Mutating an antibody Fv against a DUF6894 family protein

The target is a DUF6894 family protein from Qipengyuania, or possibly one domain of it.

Target sequence: MDTSMPRYFFDLHDNFTETDDLGTELLDDPAARIAAVQFAGEVLKNEPEILEVGTLQIDARDTEGNILFTVDIRLKDRR

Starting Fv: VH: QVQLQQSGPELVRPGVSVKISCKGSGYYTIILQAHWVKQSHAESLEWIGVIQPFFNSKNYNQKFKDKATMTVDISSSTAYLELARLTSEDSAIYYCARKRRSRTYSHYWGQGTLVTVSS VL: DIVMTQTPKFLLVSAGDKVTITCKASQSVDSYLTWYQQKPGQSPKLLIYYDNNGATGVPDRFTGSGYGTDFTFTISTVQAEDLAVYFCQQKLKGILTFGGGTKVEIK

This is the structural model for those sequences.
């Protein structure tokens, strides 16, 4: 049986874009979706000020460059 | 504030291994890609590789693939570089560097770890 | 297998002079060129990222430009505190390569 796992790339967008050149092997698209959400959570936990002047967006890409998922987070000041 | 504190200088004999640490503090210590760079002299910087702590993903410069091993302890926010089977050509200052992503774009570098391999 | 050829290796200049440093890549890069400054006894510091964007707190006298394989870093009016070694750095297919460095001294 072929046991190779798909590779996914997680690009981080805030005021700047950082493209993921490394990629990560994950079981499947559902696993990649969870990983994208967990990564966004870790970014926010470690840099809570990232949303003060913008948004946080994480794009999960496949090896062909298709964007499969986007996690888009915004802090709105309602005062 | 992100500060990167590296372990102290190493004076070692040829053939042994050393393990250098790079401990981060502040907000961005866990999610940033950590790079390792060798400086043999003032005008020589060589990229060793990069590790992404959250995904534990790694990419090595082919030159260092059999020399260097990068690891991360997420719970202590510490990155490690292990150098195997040292020779005099491995004597250098080794830097860790991490990116900070916030309202501004910047890089943070450790203070460097001097490794001296006595002949 | 990218080679970064950085020139010149050494500059001795006066305060107020313009400094120009070039880096030539052996292939077109797939990412942006980055410039670092390393003052004596210090770690490298990011000056220019994504070819021409100044990092936080970097004075306007530091600029970058370039296209394809040829890149230029400029200090418009050099100051005494600019004494340092300057490095270019590129990325291709996830691999980072530094130039050989340029030592700038102020007389």
């Amino acid at each position: 049986m072929d046991t190779s796992m798909p590779r996914y790339f997680f690009d981080l967008h805030d005021n700047f874009t950082e493209t993921d050149d490394l990629g990560t092997e994950l079981l499947d698209d559902p696993a990649a979706r969870i990983a994208a959400v967990q990564f966004a959570g870790e970014v926010l936990k470690n840099e809570p000020e990232i949303l003060e002047v913008g948004t946080l967006q994480i794009d999960a890409r496949d090896t062909e460059g298709n964007i499969l998922f986007t996690v888009d987070i915004r802090l709105k000041d309602r005062r | 504030q992100v500060q990167l504190q590296q372990s102290g200088p190493e004076l070692v004999r040829p053939g042994v291994s050393v393990k250098i640490s790079c401990k981060g503090s502040g907000y961005y210590t866990i999610i940033l890609q950590a790079h390792w760079v060798k400086q043999s002299h003032a005008e020589s910087l060589e990229w060793i590789g990069v590790i992404q702590p959250f995904f534990n993903s790694k990419n090595y410069n082919q030159k260092f693939k059999d020399k260097a091993t990068m690891t991360v302890d997420i719970s202590s926010s510490t990155a490690y570089l292990e150098l195997a089977r040292l020779t005099s050509e491995d004597s250098a200052i080794y830097y860790c560097a991490r990116k900070r992503r916030s309202r501004t774009y910047s890089h943070y570098w450790g203070q460097g770890t001097l490794v001296t391999v006595s002949s | 297998d990218i080679v970064m050829t950085q020139t010149p290796k050494f500059l001795l200049v006066s305060a107020g002079d313009k400094v120009t440093i070039t880096c030539k890549a052996s292939q077109s890069v797939d990412s942006y060129l980055t410039w670092y400054q390393q003052k004596p006894g210090q770690s490298p510091k990011l000056l220019i990222y994504y070819d021409n964007n100044g990092a936080t707190g970097v004075p306007d006298r530091f600029t970058g430009s370039g296209y394809g394989t040829d890149f230029t870093f400029t200090i418009s009016t050099v100051q005494a505190e600019d004494l340092a070694v300057y490095f270019c750095q590129q990325k291709l297919k996830g691999i980072l390569t530094f130039g050989g460095g340029t030592k700038v001294e102020i007389k």

The site combines a helical surface, including Phe39, Glu42 and Val43, with strand residues Phe10 and Leu12 and loops carrying Leu22 and the acidic Asp14, Glu18, Asp21 and Glu47. Antibody residues are marked VH or VL and numbered sequentially along each chain; unmarked residues are the target's.

All structures and binding effects here are computed, not measured. Each mutant is compared with the template, the best design so far, initially the starting Fv.

The first mutant combines VH F55T and R101E. VH Phe55 in CDR-H2 rests against Phe10, Thr24 and Phe39, while VH Arg101 in CDR-H3 lies along Leu12 and Phe16 and pairs with Glu18. This form is predicted to grip the target far less tightly, and no reliable pose emerges. Losing an aromatic ring and placing an acid beside Glu18 could both contribute.

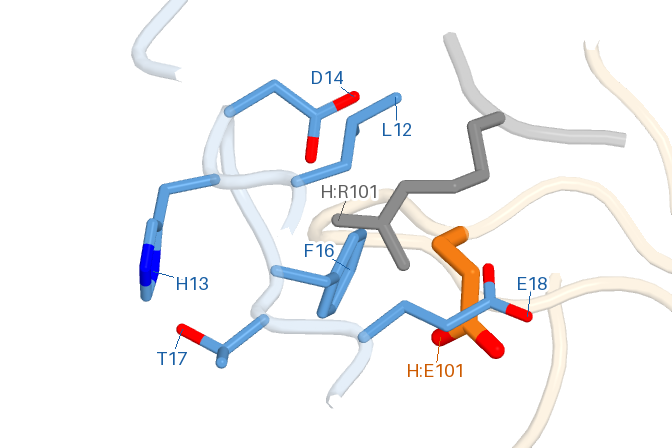
VH R101E overlaid on the template's pose near Leu12, Phe16 and Glu18, with the old side chain gray, the new one orange and target residues blue. These views use one predicted model apiece and draw its polar contacts as dashes; the discussion ignores those that don't recur across predictions.

VH F55Q replaces the same ring, and VH S102Y replaces a CDR-H3 serine that hydrogen-bonds to Glu47. In simulations, this mutant is predicted to bind far less favorably than the template, again without a dependable pose. Glutamine may suit the aromatic patch poorly, or tyrosine may be too bulky.

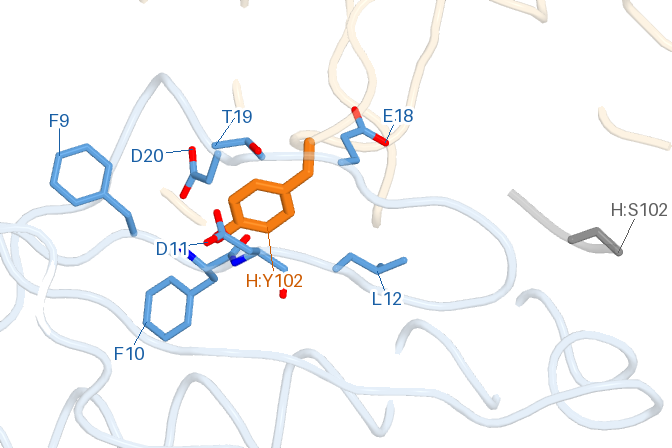
VH S102Y overlaid on the template's pose, with Phe10, Leu12 and Glu18.

Next come VH Y28L, VH F54R and VL Y50I. VH Tyr28 in CDR-H1 contacts Asn46 and Glu47, VH Phe54 lies against Gln38, Phe39 and Glu42, and VL Tyr50 in CDR-L2 grazes Glu18. The predicted hold is much looser, and the Fv cannot be placed with confidence. Arginine might complement Glu42, but is probably a poor partner for Phe39.

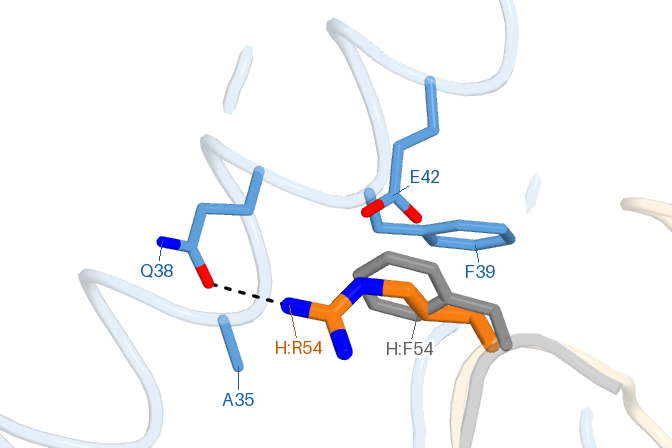
VH F54R beside Gln38, Phe39 and Glu42.

VH Y28V and F54Y revisit those helix-facing positions, joined by VL G94L at a CDR-L3 glycine that brushes Asp21. Predicted binding is severely impaired. VH Tyr54 keeps the ring's contacts and adds a hydrogen bond to the Gln38 backbone, but VH Val28 retains only Glu47, VL Leu94 makes only glancing contact, and VL Lys91 loses its salt bridge to Asp21. A new hydrogen bond does not guarantee a net gain.

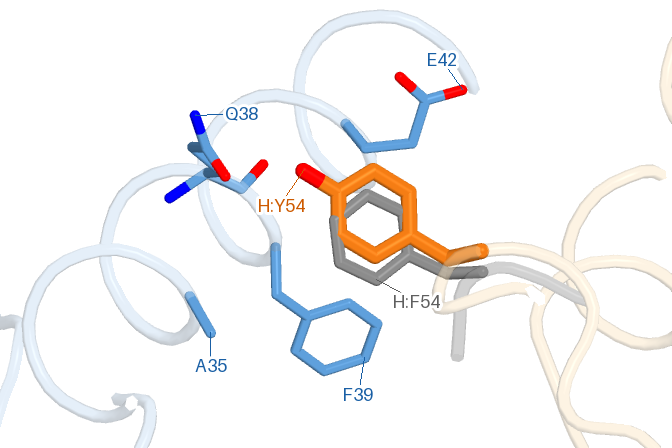
VH F54Y beside Gln38, Phe39 and Glu42.

VH I30K changes a CDR-H1 residue just within reach of Glu42 and Asn46, while VH R101I removes the arginine paired with Glu18. With both, binding is expected to be comparable, and the template stays. VH Lys30 only skims Glu42, and VH Ile101 keeps the Leu12 contact. VH Arg103 now meets Ile50 and VL Tyr50 meets Phe16, so nonpolar contact may offset the lost salt bridge.

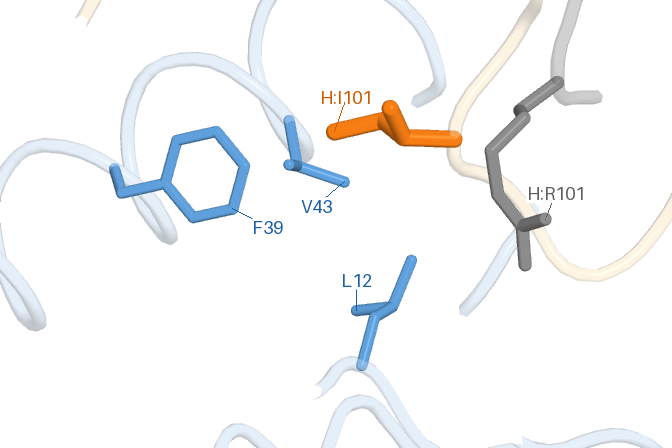
VH R101I with Leu12, Phe39 and Val43, the template overlaid on the new pose.

VH F54Q replaces the ring on the helix, and VH R103P replaces a CDR-H3 arginine that pairs with Glu49 and touches Val53. This form is predicted to grip less tightly. VH Gln54 keeps only Phe39, VH Pro103 rests against Glu49, and VH Arg100 switches from Glu47 to Glu49. Reduced coverage of the helix may outweigh the contacts gained nearby.

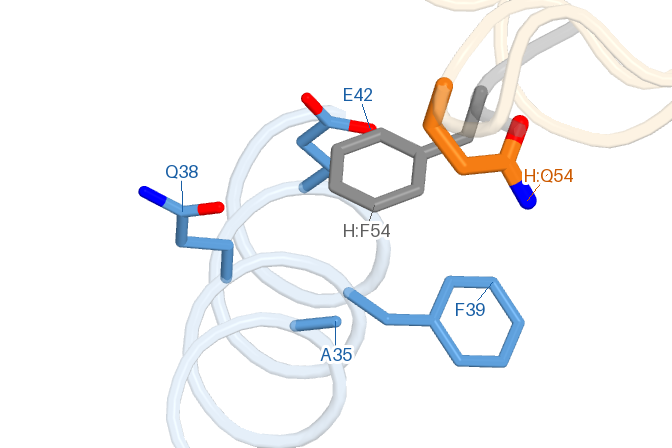
VH F54Q beside Gln38, Phe39 and Glu42.

VH K99G, R100N and R103L neutralize CDR-H3 residues paired with Glu18, Glu47 and Glu49, respectively. The modelled complex is less favorable than the template's. The pose shifts and those salt bridges disappear, although VH Asn100 still touches Glu47 and VH Ser102 finds Glu18. Removing so much positive charge probably suits this acidic surface poorly.

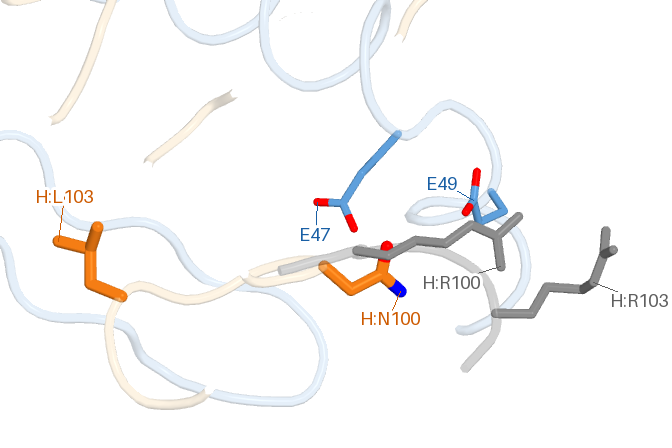
VH R103L and R100N with Glu47 and Glu49, the template overlaid on the new pose.

VH I31V shortens a CDR-H1 residue touching Glu42 and Val43, while VH F54S and F55D replace both rings around Phe39. The computed hold is far looser, with no trustworthy pose. Small polar side chains presumably cannot cover this hydrophobic patch.

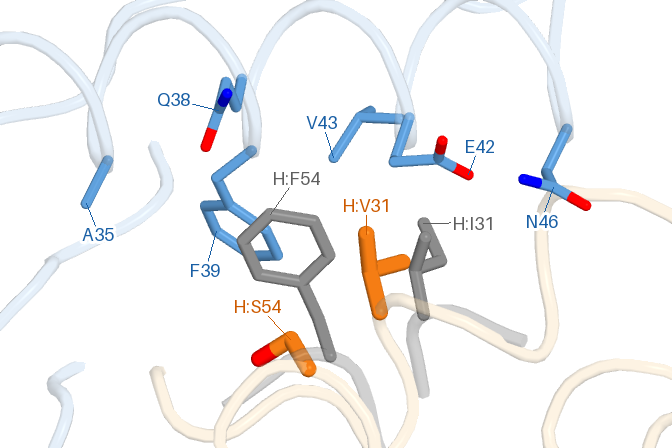
VH F54S and I31V overlaid on the template's pose, with Phe39, Glu42 and Val43.

VH S102D changes the serine bonded to Glu47, and VL G94S changes the glycine beside Asp21. Predicted binding is improved, and this mutant becomes the template. VL Ser94 hydrogen-bonds to Asp21 through both backbone and side chain and rests against Leu22. VH Asp102 only grazes Phe16, VH Ile31 reaches Leu12, and VH Arg100 releases Glu47. The small hydroxyl donor beside Asp21 is the likelier source of the gain, though neither mutation is tested alone.

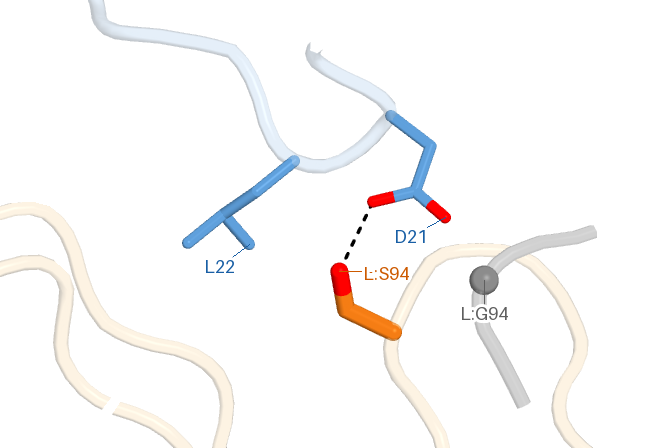
VL G94S beside Asp21 and Leu22.

In this template, VH Tyr27 lightly touches Glu47 and VH Tyr28 has no lasting target contact. If VH Y27F and Y28R are made, binding is expected to be comparable, so neither is kept. Both new residues lie against Glu47, but VH Ile31 leaves Leu12 and VL Ser94 loses its side-chain bond to Asp21. Gains and losses may cancel.

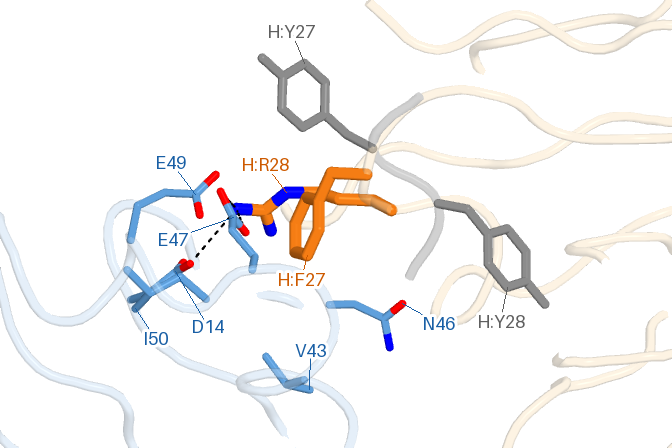
VH Y27F and Y28R near Asn46, Glu47 and Ile50.

VH Q33K changes a CDR-H1 glutamine that skims Asp21 and Leu22, while VH K99Q changes the lysine paired with Glu18. This form is predicted to grip more tightly and becomes the template. VH Lys33 forms salt bridges with Glu18 and Asp21 and hydrogen-bonds to the Thr19 backbone, while VH Gln99 stays at the edge of Glu18. The pair effectively relocates a positive charge, apparently to a better spot for reaching the acidic loop.

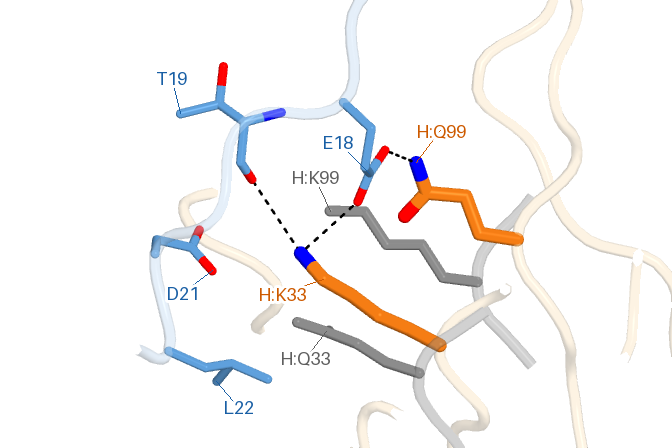
VH Q33K and K99Q with Glu18, Thr19 and Asp21.

The next mutant carries VH Y28H, VH I31T and VL K93G. Here VH Tyr28 contacts Glu47, VH Ile31 contacts Phe39 and Val43, and VL Lys93 lies against Asp21. In simulations, this mutant is predicted to bind more favorably, and all three mutations are carried forward. VH Thr31 covers Glu42 as well as Phe39 and Val43, perhaps because a small, branched, partly polar residue suits this mixed surface. VH His28 and VL Gly93 make little contact, and VH Lys33 loses Thr19 and Asp21, so the contacts explain the gain only partly.

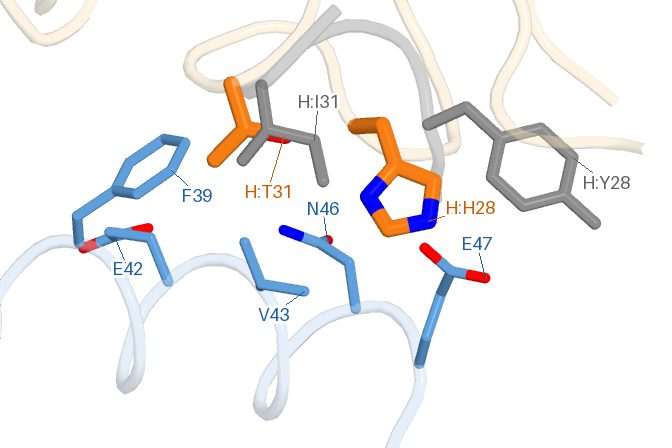
VH I31T and Y28H with Phe39, Glu42, Val43 and Asn46.

VH Arg101 now lies against Leu12 and pairs with Asp14 and Glu47, while VL Lys91 has no lasting target contact. The mutations VH R101K and VL K91H leave the predicted hold far looser. VH Lys101 only brushes Phe16 and Thr17, VL His91 remains unengaged, and VH Lys33 trades Glu18 for Asp21. Lysine keeps the charge but may lack the reach and broad, flat tip that let arginine span these acids.

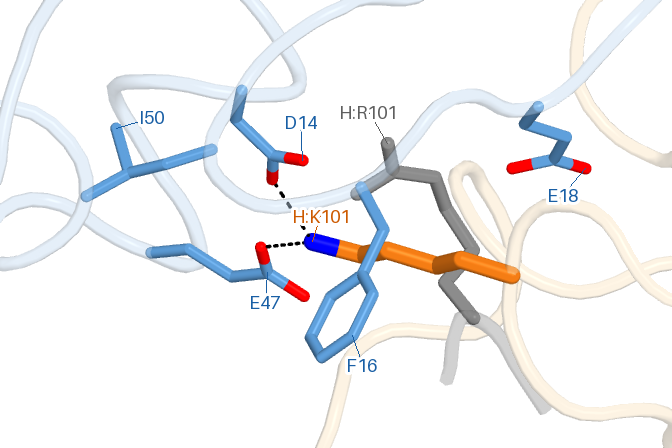
VH R101K with Asp14, Phe16 and Glu47, the template overlaid on the new pose.

VH R101K is next paired with VH T31A, which trims the threonine touching Phe39, Glu42 and Val43. Modelled binding is severely impaired. The pose shifts, VH Ala31 keeps only Phe39, VH Lys101 drifts toward Thr17, Glu18 and Thr19, and VL Ser94 loses its bonds to Asp21. Weakening both anchors may disturb contacts well beyond them.

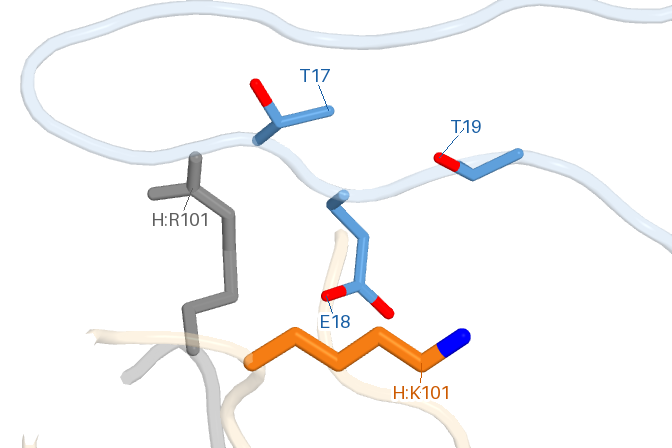
VH R101K with Thr17, Glu18 and Thr19, the template overlaid on the new pose.

VH H28R, F54Y and R101P alter the histidine grazing Asn46, the ring on the helix and the arginine between Asp14 and Glu47. With these, binding is expected to be much poorer. In a shifted pose, VH Arg28 pairs with Asp14, Glu18 and Glu47, but VH Pro101 makes no lasting contact, VH Tyr54 loses Gln38, and VH Thr31 leaves Glu42 and Val43. The new salt bridges apparently cannot repay the lost packing.

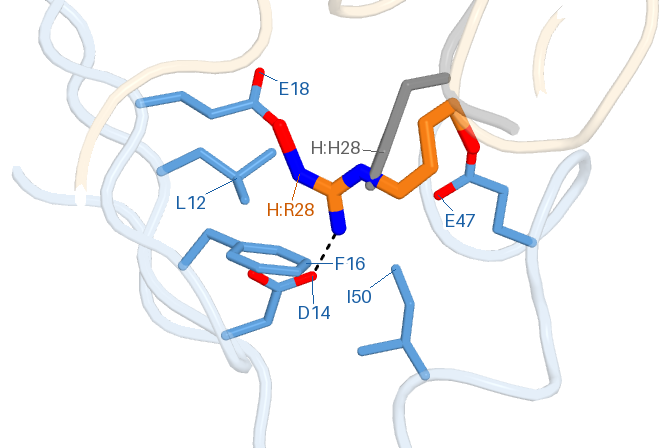
VH H28R with Asp14, Glu18 and Glu47, the template overlaid on the new pose.

VH T31A again trims the threonine on the helix, now alongside VH Q52H at a CDR-H2 glutamine that skims Leu22 and Phe39. This form is predicted to grip less tightly. VH His52 settles against Phe39 and VH Lys33 gains Asp21 and Leu22, but VH Ala31 again misses Glu42 and Val43. Alanine is probably too small here.

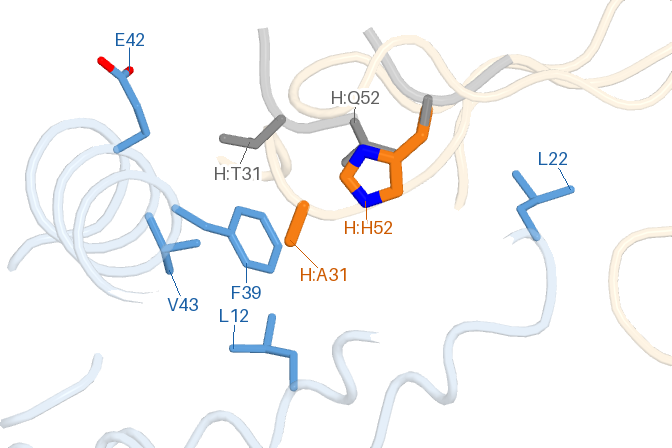
VH T31A and Q52H with Leu22, Phe39, Glu42 and Val43.

VH I30V shortens a residue resting on Glu42, and VH R101K again replaces the arginine spanning Asp14 and Glu47. In simulations, this mutant is predicted to bind less favorably. VH Val30 adds Val43, but the pose shifts, VH Lys101 turns to Glu18 and Asp21, and VL Ser94 loses its hydrogen bonds. Lysine again fails to reproduce arginine's contacts, which implicates it without isolating it.

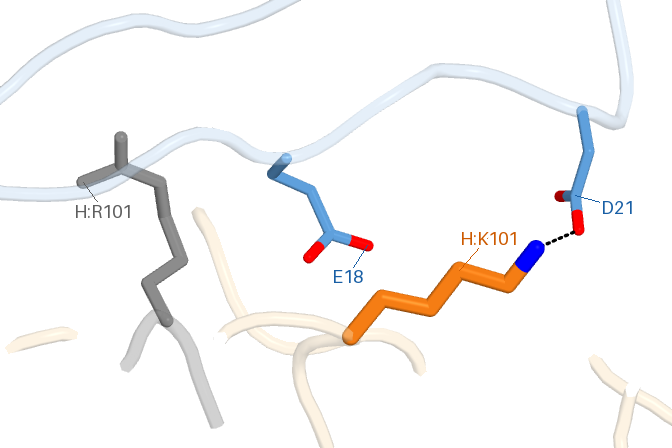
VH R101K with Glu18 and Asp21, the template overlaid on the new pose.

VH I30P changes the same Glu42 neighbor, while VH S57G removes a CDR-H2 side chain lying against Leu22. The predicted hold is looser. VH Pro30 contacts Asn46 instead, and VH Gly57 only grazes Leu22 and Gly23. Lost packing or altered loop flexibility could be responsible.

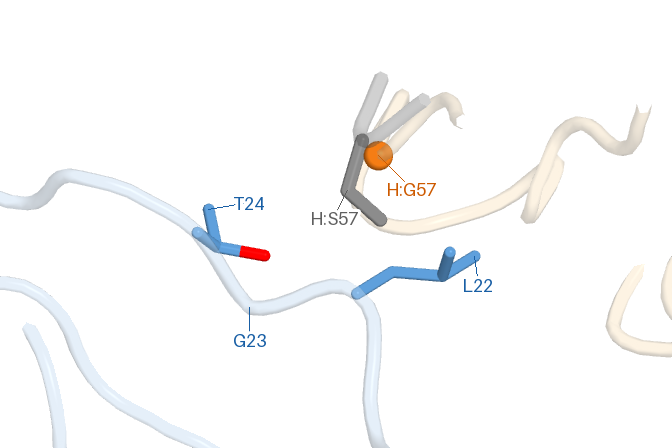
VH S57G beside Leu22, Gly23 and Thr24.

The best design overall carries VH Y28H, I31T, Q33K, K99Q and S102D with VL K93G and G94S. It is predicted to bind far better than the starting Fv, with a confidently modelled interface.

Final Fv: VH: QVQLQQSGPELVRPGVSVKISCKGSGYHTITLKAHWVKQSHAESLEWIGVIQPFFNSKNYNQKFKDKATMTVDISSSTAYLELARLTSEDSAIYYCARQRRDRTYSHYWGQGTLVTVSS VL: DIVMTQTPKFLLVSAGDKVTITCKASQSVDSYLTWYQQKPGQSPKLLIYYDNNGATGVPDRFTGSGYGTDFTFTISTVQAEDLAVYFCQQKLGSILTFGGGTKVEIK

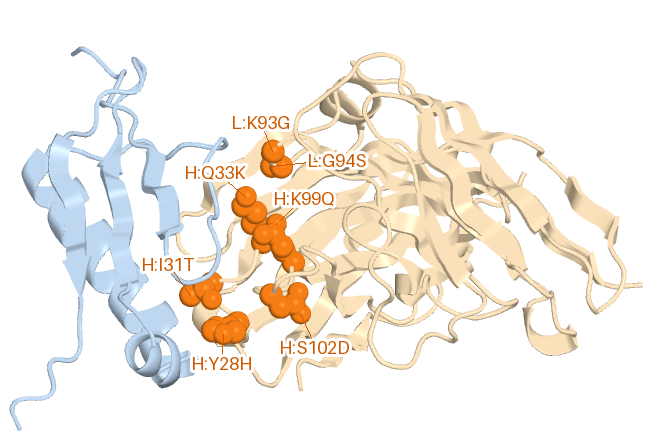
The final complex, with the target pale blue, the Fv pale orange and side chains that differ from the start as orange spheres.

For this target, the predictions favor hydrophobic cover around Phe39: phenylalanines at VH 54 and 55, with a branched residue such as threonine at VH 31 reaching Glu42 and Val43. VH Val50 and Ser57 lie against Leu22, VH Tyr27 meets Asn46 and Glu47, and VH Tyr105 meets Phe16 and Thr17.

The acidic loops appear to want carefully placed charges and hydrogen-bond donors: lysine at VH 33 and glutamine at VH 99 for Glu18, serine at VL 94 for Asp21, and arginine at VH 101 for Asp14 and Glu47. That arginine also covers Leu12, as does the isoleucine tolerated in an earlier template.

The predictions argue against replacing either phenylalanine, shrinking VH 31 to alanine, putting lysine, glutamate or proline at VH 101, or stripping several positive charges from CDR-H3 at once. Because every mutant combines mutations, these preferences remain inferences, best supported where a pattern recurs.